A helix-borne tryptophan, neighbored by a loop of arginine, glutamine and asparagine, stood out at the site where a 73-residue minibinder was modeled against adenylate kinase from Acetobacteraceae. All structures and outcomes here came from computed predictions, not from measurements of affinity.

Target sequence: MPVPHRILILGNSGSGKTWLAQTLAHRLLSTAIELDTLHWLPGGFQQRRPPEAARSAVRDHALAEKWVIEGVFGWLAAEAIPRTQRLIWLVVPEEECVRNLESHPTKSGEDDASRSALFQWCREYRTRQNANAFAGHQGLYDQFTGEKHILASRQEIACFLSEFP

Starting binder: QDRILEELIEEAIDVIRRNGEGSDEARAVLRRFIEANGGDLKAARRKLEDLADDYPPHEEAQIREVFDEVAAQ

Structure prediction before any mutation:
């Protein structure tokens, strides 16, 4: 496969997925799609979209010839897998992910309790046993048969980008 | 079965939003959730974590606390 046109990025909150997706999409003259925007209704992550609507939206976006899809929601990412050419899994240490989230306190309607719960959810990435946690992302990664990469640090991400495509 | 469990989680979230996580209503919904899982606490706990993980993290934390309280009775 020459230059990949359809890239899926998995990883924890705060792992740098959004930045990497936007960077790759820019280089590929492609579109970056955040699974968060398909999972949550507008309004600051307060209301989830009906699950079947979110799945359908992912499948619709995945029909395009070029995209970079990224997110934490493994059950949604799974809908893009059949058309994915390259899978990237960001396995940045949870403590670093939390620091990344803490360093950018967004103003929106987010209160301290919601932020604390998000940080704790981020810390629990390896201990939760569902599609959106380490185990779920690992399952998707292990089953994927195309070109795939694990990037475990900012240095590894930078090195990957210096060699990209 | 999974649809019934999804509806019970949504109901529990709604009740907690209205009445708080200490309410008798929230506990009653989660008892029904456990019953719908055949009374198997381990299976119910895993299913709850799977279904609740798609809600805001603070609400997932709240529903887990109510579940753990009910399961300890």
């Amino acid at each position: 496969m020459p230059v990949p046109h359809r890239i899926l990025i998995l990883g924890n909150s705060g792992s740098g997925k959004t930045w990497l997706a936007q960077t790759l999409a820019h280089r590929l003259l492609s579109t970056a799609i955040e699974l968060d925007t398909l999972h949550w209704l507008p309004g600051g992550f307060q209301q989830r979209r009906p699950p079947e609507a979110a799945r359908s939206a992912v499948r619709d976006h995945a029909l395009a010839e070029k995209w970079v899809i990224e997110g934490v929601f493994g059950w949604l990412a799974a809908e893009a897998i059949p058309r994915t050419q390259r899978l990237i899994w960001l396995v940045v240490p949870e403590e670093e992910c939390v620091r990344n989230l803490e360093s950018h306190p967004t103003k929106s309607g987010e209160d301290d309790a919601s932020r604390s719960a998000l940080f704790q959810w981020c810390r629990e990435y390896r201990t939760r046993q569902n599609a959106n946690a380490f185990a779920g992302h690992q399952g998707l990664y292990d089953q994927f048969t195309g070109e795939k990469h694990i990037l475990a640090s900012r240095q590894e991400i930078a090195c990957f980008l210096s060699e990209f495509p | 079965q999974d649809r019934i469990l999804e509806e019970l989680i949504e109901e529990a979230i709604d009740v907690i939003r209205r009445n708080g996580e200490g309410s008798d209503e929230a506990r009653a919904v989660l008892r029904r959730f456990i019953e719908a899982n055949g009374g198997d606490l381990k299976a119910a706990r895993r299913k709850l974590e799977d279904l609740a993980d798609d809600y805001p993290p603070h609400e997932e934390a709240q529903i887990r606390e109510v579940f753990d309280e009910v399961a300890a009775q």

Each round changed the template, the best binder up to that point.

Round 1 made D53Q in the binder's third helix, where Asp53 hydrogen-bonded to target Trp121, Asn130 and Asn132 and formed a salt bridge with Arg128. Following D53Q, the binder was predicted to bind about as strongly as before, and the template stood. Gln53 lay against target Trp75, Asn130 and Asn132 and bonded to the Ala131 backbone, while binder Asp54 lost its bond to Asn132. Gains and losses apparently canceled.

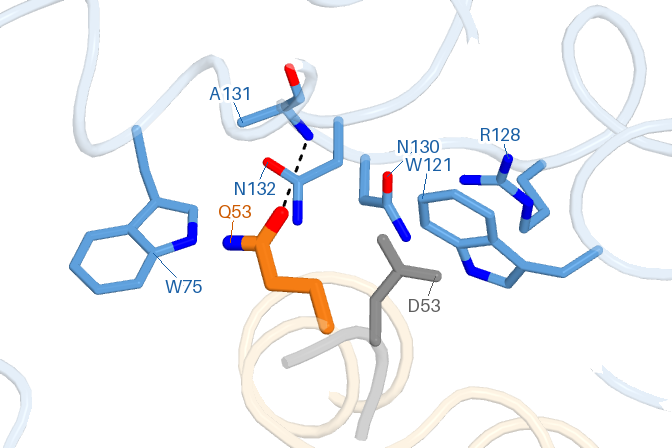
D53Q, with the old side chain gray, the new one orange, and target residues including Trp75, Trp121 and Asn130 blue. Dashes in these pictures mark polar contacts in a single prediction; the discussion ignores those that don't recur across predictions.

Round 2 tried D53N, replacing the same salt-bridging aspartate with its amide. The model flagged it as probably indistinguishable from the template, which was retained. Asn53 still rested against target Trp121 and Asn130 and hydrogen-bonded to Arg128 and Asn130, suggesting that the charge was dispensable.

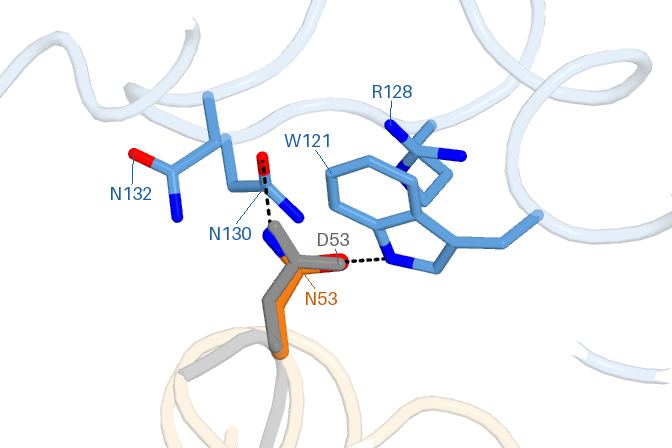
D53N beside target Trp121, Arg128, Asn130 and Asn132.

Round 3 introduced D53V, again at the aspartate bonded to target Trp121, Asn130 and Asn132. The variant's predicted affinity sank far below the template's, and no reliable complex emerged. Valine's side chain cannot hydrogen-bond, so it probably left this polar patch unsatisfied.

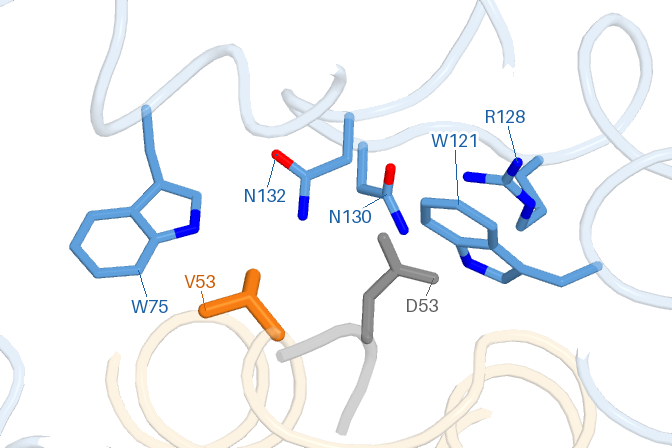
D53V with target Trp121, Arg128, Asn130 and Asn132.

Round 4 made D50E at a third-helix residue that only grazed target Asn130 and Ala131. For D50E, computed binding was roughly steady, and the change was set aside. Glu50 merely brushed Asn130, as might be expected of a peripheral position.

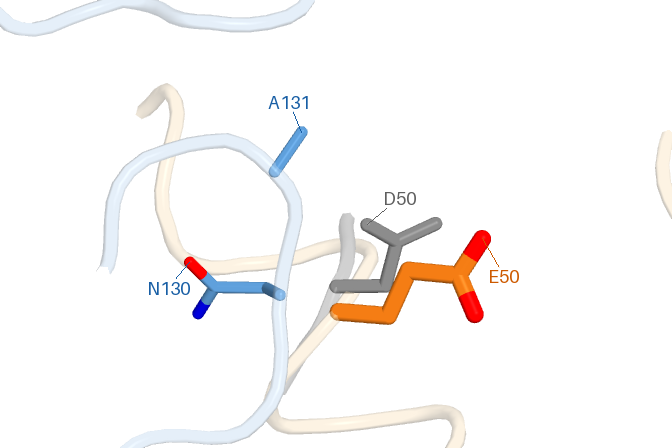
D50E near target Asn130 and Ala131.

Round 5 tested D54T at the end of the third helix. Asp54 lay against target His39 and Trp75, hydrogen-bonding to Trp75 and Asn132 and, through its backbone, to His39. With threonine introduced, the predicted verdict was improvement, and this variant became the template. Thr54 kept the backbone bond and the Trp75 packing and bonded to target Arg48, while the backbone of binder Asp53 took up Asn132. A small neutral residue with a methyl group may have suited the aromatic surroundings better than a carboxylate.

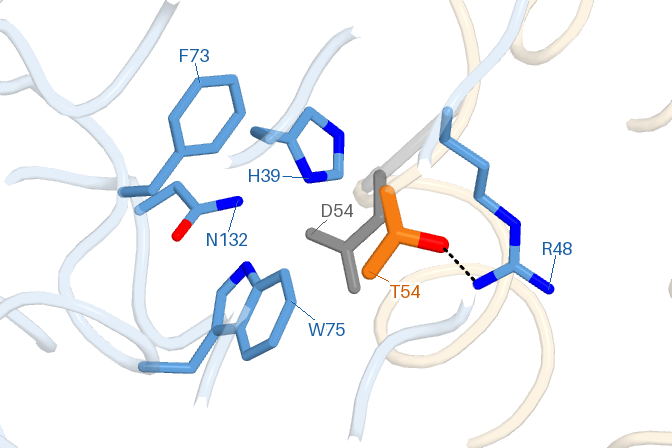
D54T among target His39, Arg48, Trp75 and Asn132.

Round 6 made Y55D in the binder loop, where Tyr55 both leaned on and hydrogen-bonded to target Arg48. When Y55D was modeled, the complex was greatly destabilized and could not be placed reliably. An opposite charge apparently could not replace the broad surface that an aromatic ring offers arginine.

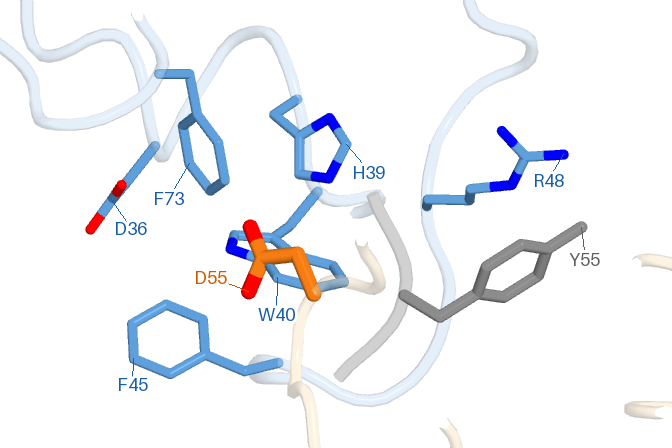
Y55D laid onto the earlier design's pose, near target His39, Trp40 and Arg48.

Round 7 combined T54R/P56V/P57N/H58N. On the target, Thr54 had engaged His39, Arg48 and Trp75; Pro56, Trp40 and Gln46; Pro57, Ala117, Leu118 and Trp121; and His58, Ser114. Following these changes, the binder was predicted to bind far more weakly, with no dependable arrangement. Losing both prolines may have loosened the turn into the fourth helix, but no single change could be blamed.

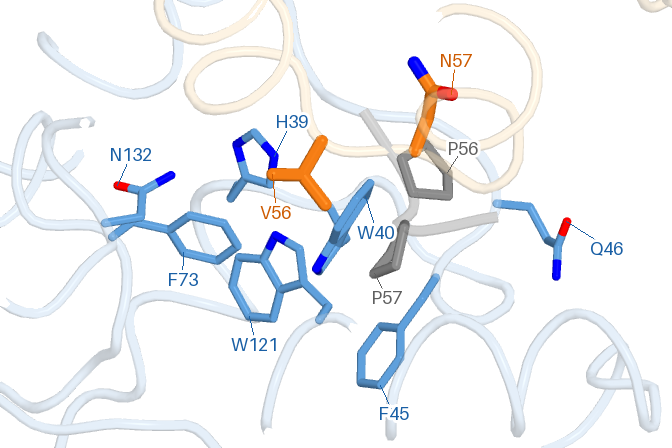
P56V and P57N laid onto the earlier design's pose, near target Trp40, Gln46 and Trp121.

Round 8 returned to D53Q, now beside Thr54, with Asp53 still bonded to target Trp121, Arg128, Asn130 and Asn132. The model flagged the variant as probably much tighter, and it became the template. Gln53 settled against target Trp75 and Asn130, bonded to the Ala131 backbone and kept the backbone bond to Asn132. Binder Glu49 and Glu60 gained bonds to Asn130 and Thr54 reached target Pro51, although binder Arg64 lost its salt bridge with Glu124. Only position 54 distinguished this round from the first, so glutamine's benefit seemed to depend on the neighboring threonine.

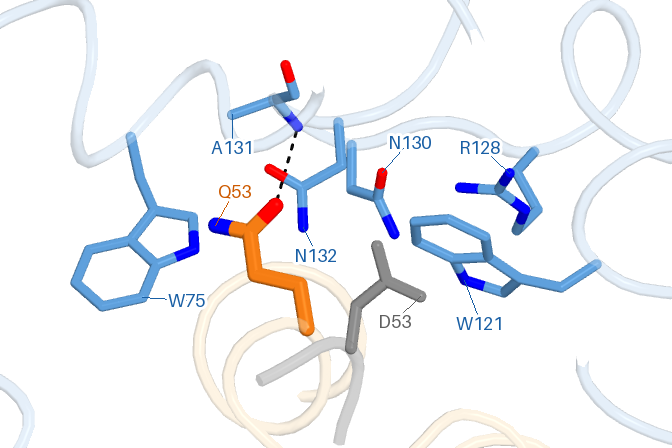
D53Q with target Trp75, Trp121, Asn130, Ala131 and Asn132.

Round 9 made E69A at a fourth-helix position with no lasting target contact. The variant's predicted affinity stayed about level, leaving the template in place. Ala69 was equally uninvolved, which probably explained the result.

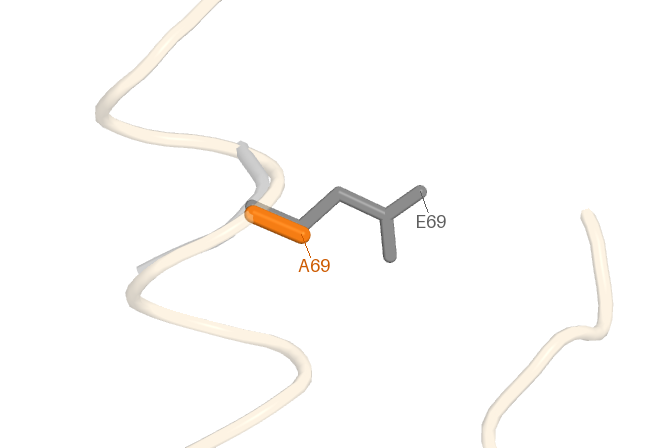
E69A, with no target residue close enough to be drawn.

Round 10 combined Q53T/T54Q/Y55W/P56V, replacing the binder stretch that contacted target Trp75, Asn130, His39, Arg48 and Trp40, among others. For this set, computed binding was far lower, and no trustworthy complex formed. Too much of the central surface was probably altered at once, and the individual effects could not be separated.

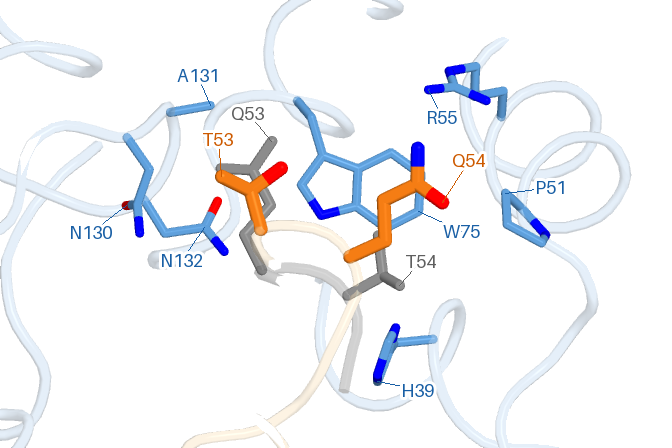
Q53T and T54Q near target His39, Pro51, Trp75 and Asn130.

Round 11 tried R64L in the fourth helix, where Arg64 now only skimmed target Arg128 and Asn130. With leucine introduced, the predicted verdict was impairment, and arginine was kept. Leu64 made no stable contact, and binder Glu49 lost its bond to Asn130. Arginine may have supported the nearby polar network indirectly, since its own contacts explained little.

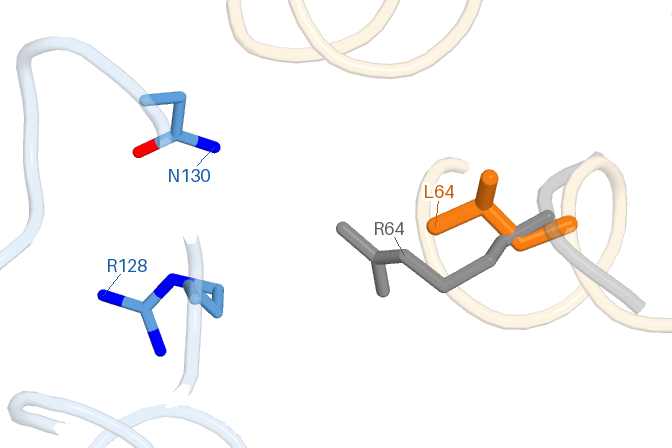
R64L near target Arg128 and Asn130.

Round 12 combined I4E/I13V/H58Q/A61G. The two first-helix isoleucines and fourth-helix Ala61 had no persistent target contact, while His58 lightly touched target Gln46, Ser114 and Ala117. When the set was modeled, the complex was stabilized, and all four changes entered the template. Gln58 nestled against target Ala113 and Ala117, and binder Arg64 came to rest on Arg128. A closer fit to the target helix was a plausible cause, but no variant isolated any of the four.

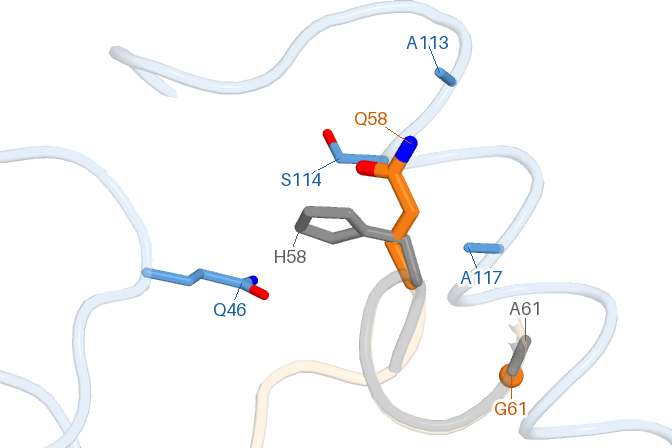
H58Q and A61G near target Gln46, Ala113, Ser114 and Ala117.

Round 13 made P56S at the loop proline that sat against target Trp40 and Gln46. Following P56S, the binder was predicted to bind far more weakly and found no reliable position. Serine probably lacked both the nonpolar ring that met the tryptophan and the rigidity that shaped the loop.

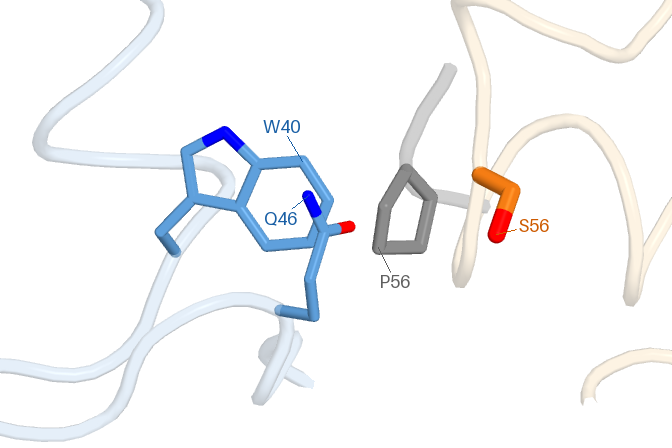
P56S beside target Trp40 and Gln46.

Round 14 tested E60Q in the fourth helix, where Glu60 hydrogen-bonded to target Trp121 and Asn130. The model flagged it as probably much looser than the template. Gln60 kept only the Trp121 bond, and the binder's Thr54 and Arg64 slipped off target Pro51 and Arg128, respectively. The carboxylate, with two accepting oxygens, seemed better able to serve both partners.

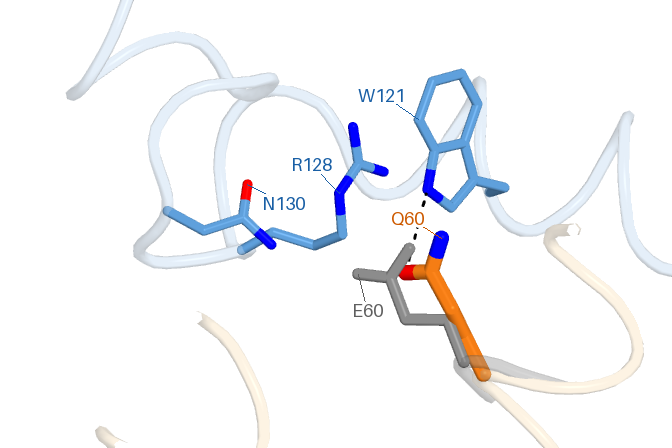
E60Q with target Trp121, Arg128 and Asn130.

Round 15 made Y55K, replacing the tyrosine that lay along target Arg48. The variant's predicted affinity fell far below the template's. Lys55 put a positive charge near that arginine, and binder Pro56 shifted from target Gln46 to Phe45. Repulsion probably contributed, but since aspartate also fared badly, the missing tyrosine side chain was the likely common cause.

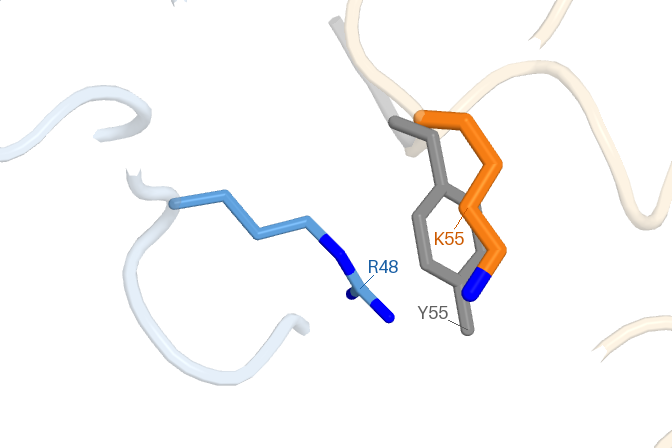
Y55K beside target Arg48.

Round 16 tried E60W at the glutamate linking target Trp121 and Asn130. For E60W, computed binding was far lower. Trp60 made neither hydrogen bond and only brushed target Trp121, Glu124 and Arg128. As with glutamine, the loss of the bridging carboxylate appeared costly, and bulk did not compensate.

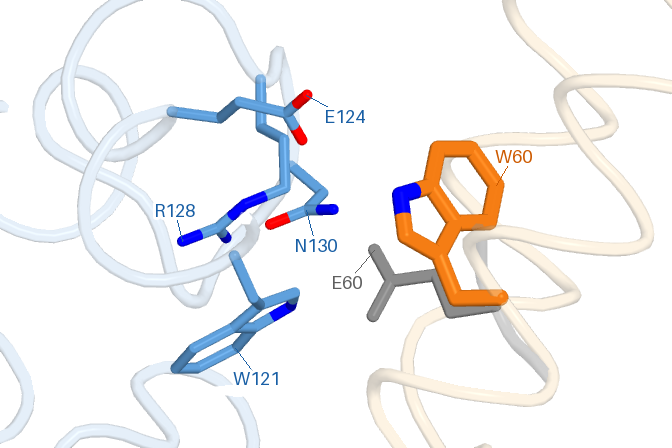
E60W near target Trp121, Glu124, Arg128 and Asn130.

Round 17 made E49N in the third helix, where Glu49 rested on target Gln129 and bonded to Asn130. With asparagine introduced, the predicted verdict was essentially no change, and the template stayed. Asn49 bonded to the Gln129 backbone, while binder Arg64 traded its Arg128 contact for a salt bridge with target Glu124. This edge of the interface seemed to accept alternative polar pairings.

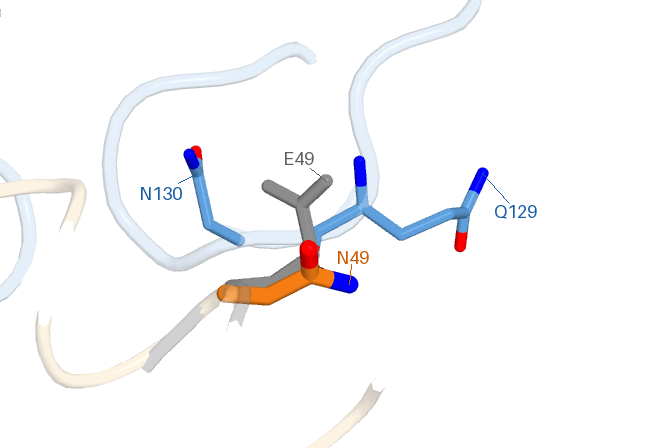
E49N beside target Gln129 and Asn130.

The best design overall was the round 12 template, carrying I4E/I13V/D53Q/D54T/H58Q/A61G. It had a confidently modeled interface and was predicted to bind far better than the starting binder.

Final binder: QDRELEELIEEAVDVIRRNGEGSDEARAVLRRFIEANGGDLKAARRKLEDLAQTYPPQEEGQIREVFDEVAAQ

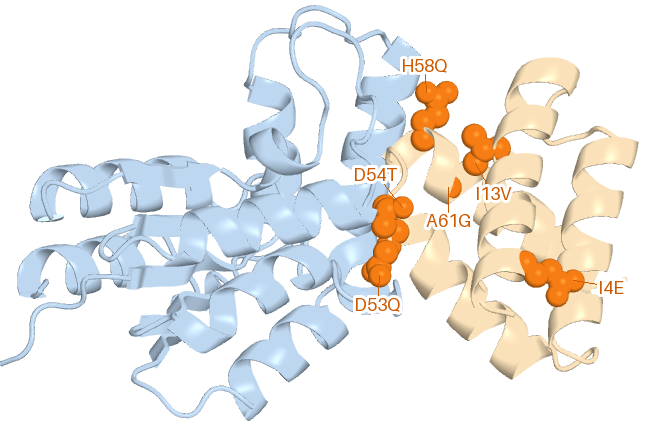
The final complex, with the target pale blue, the binder pale orange and the side chains that differ from the start as orange spheres.

The predictions favored an interface carried by binder positions 53 to 60. They preferred glutamine at 53 together with threonine at 54, against target Trp75 and the Asn130 loop; tyrosine at 55, along Arg48; proline at 56, against Trp40; and glutamate at 60, bridging Trp121 and Asn130. Binder Pro57 covered target Leu118 and Trp121, Gln58 met Ala113 and Ala117, and Glu10 paired with Arg48, though none was tested alone. Arginine was preferred to leucine at 64, while positions 49, 50 and 69 tolerated the changes tried. The predictions argued against valine at 53, either charge in place of Tyr55, serine at 56, loss of the carboxylate at 60, and wholesale replacement of the central loop and its flanks.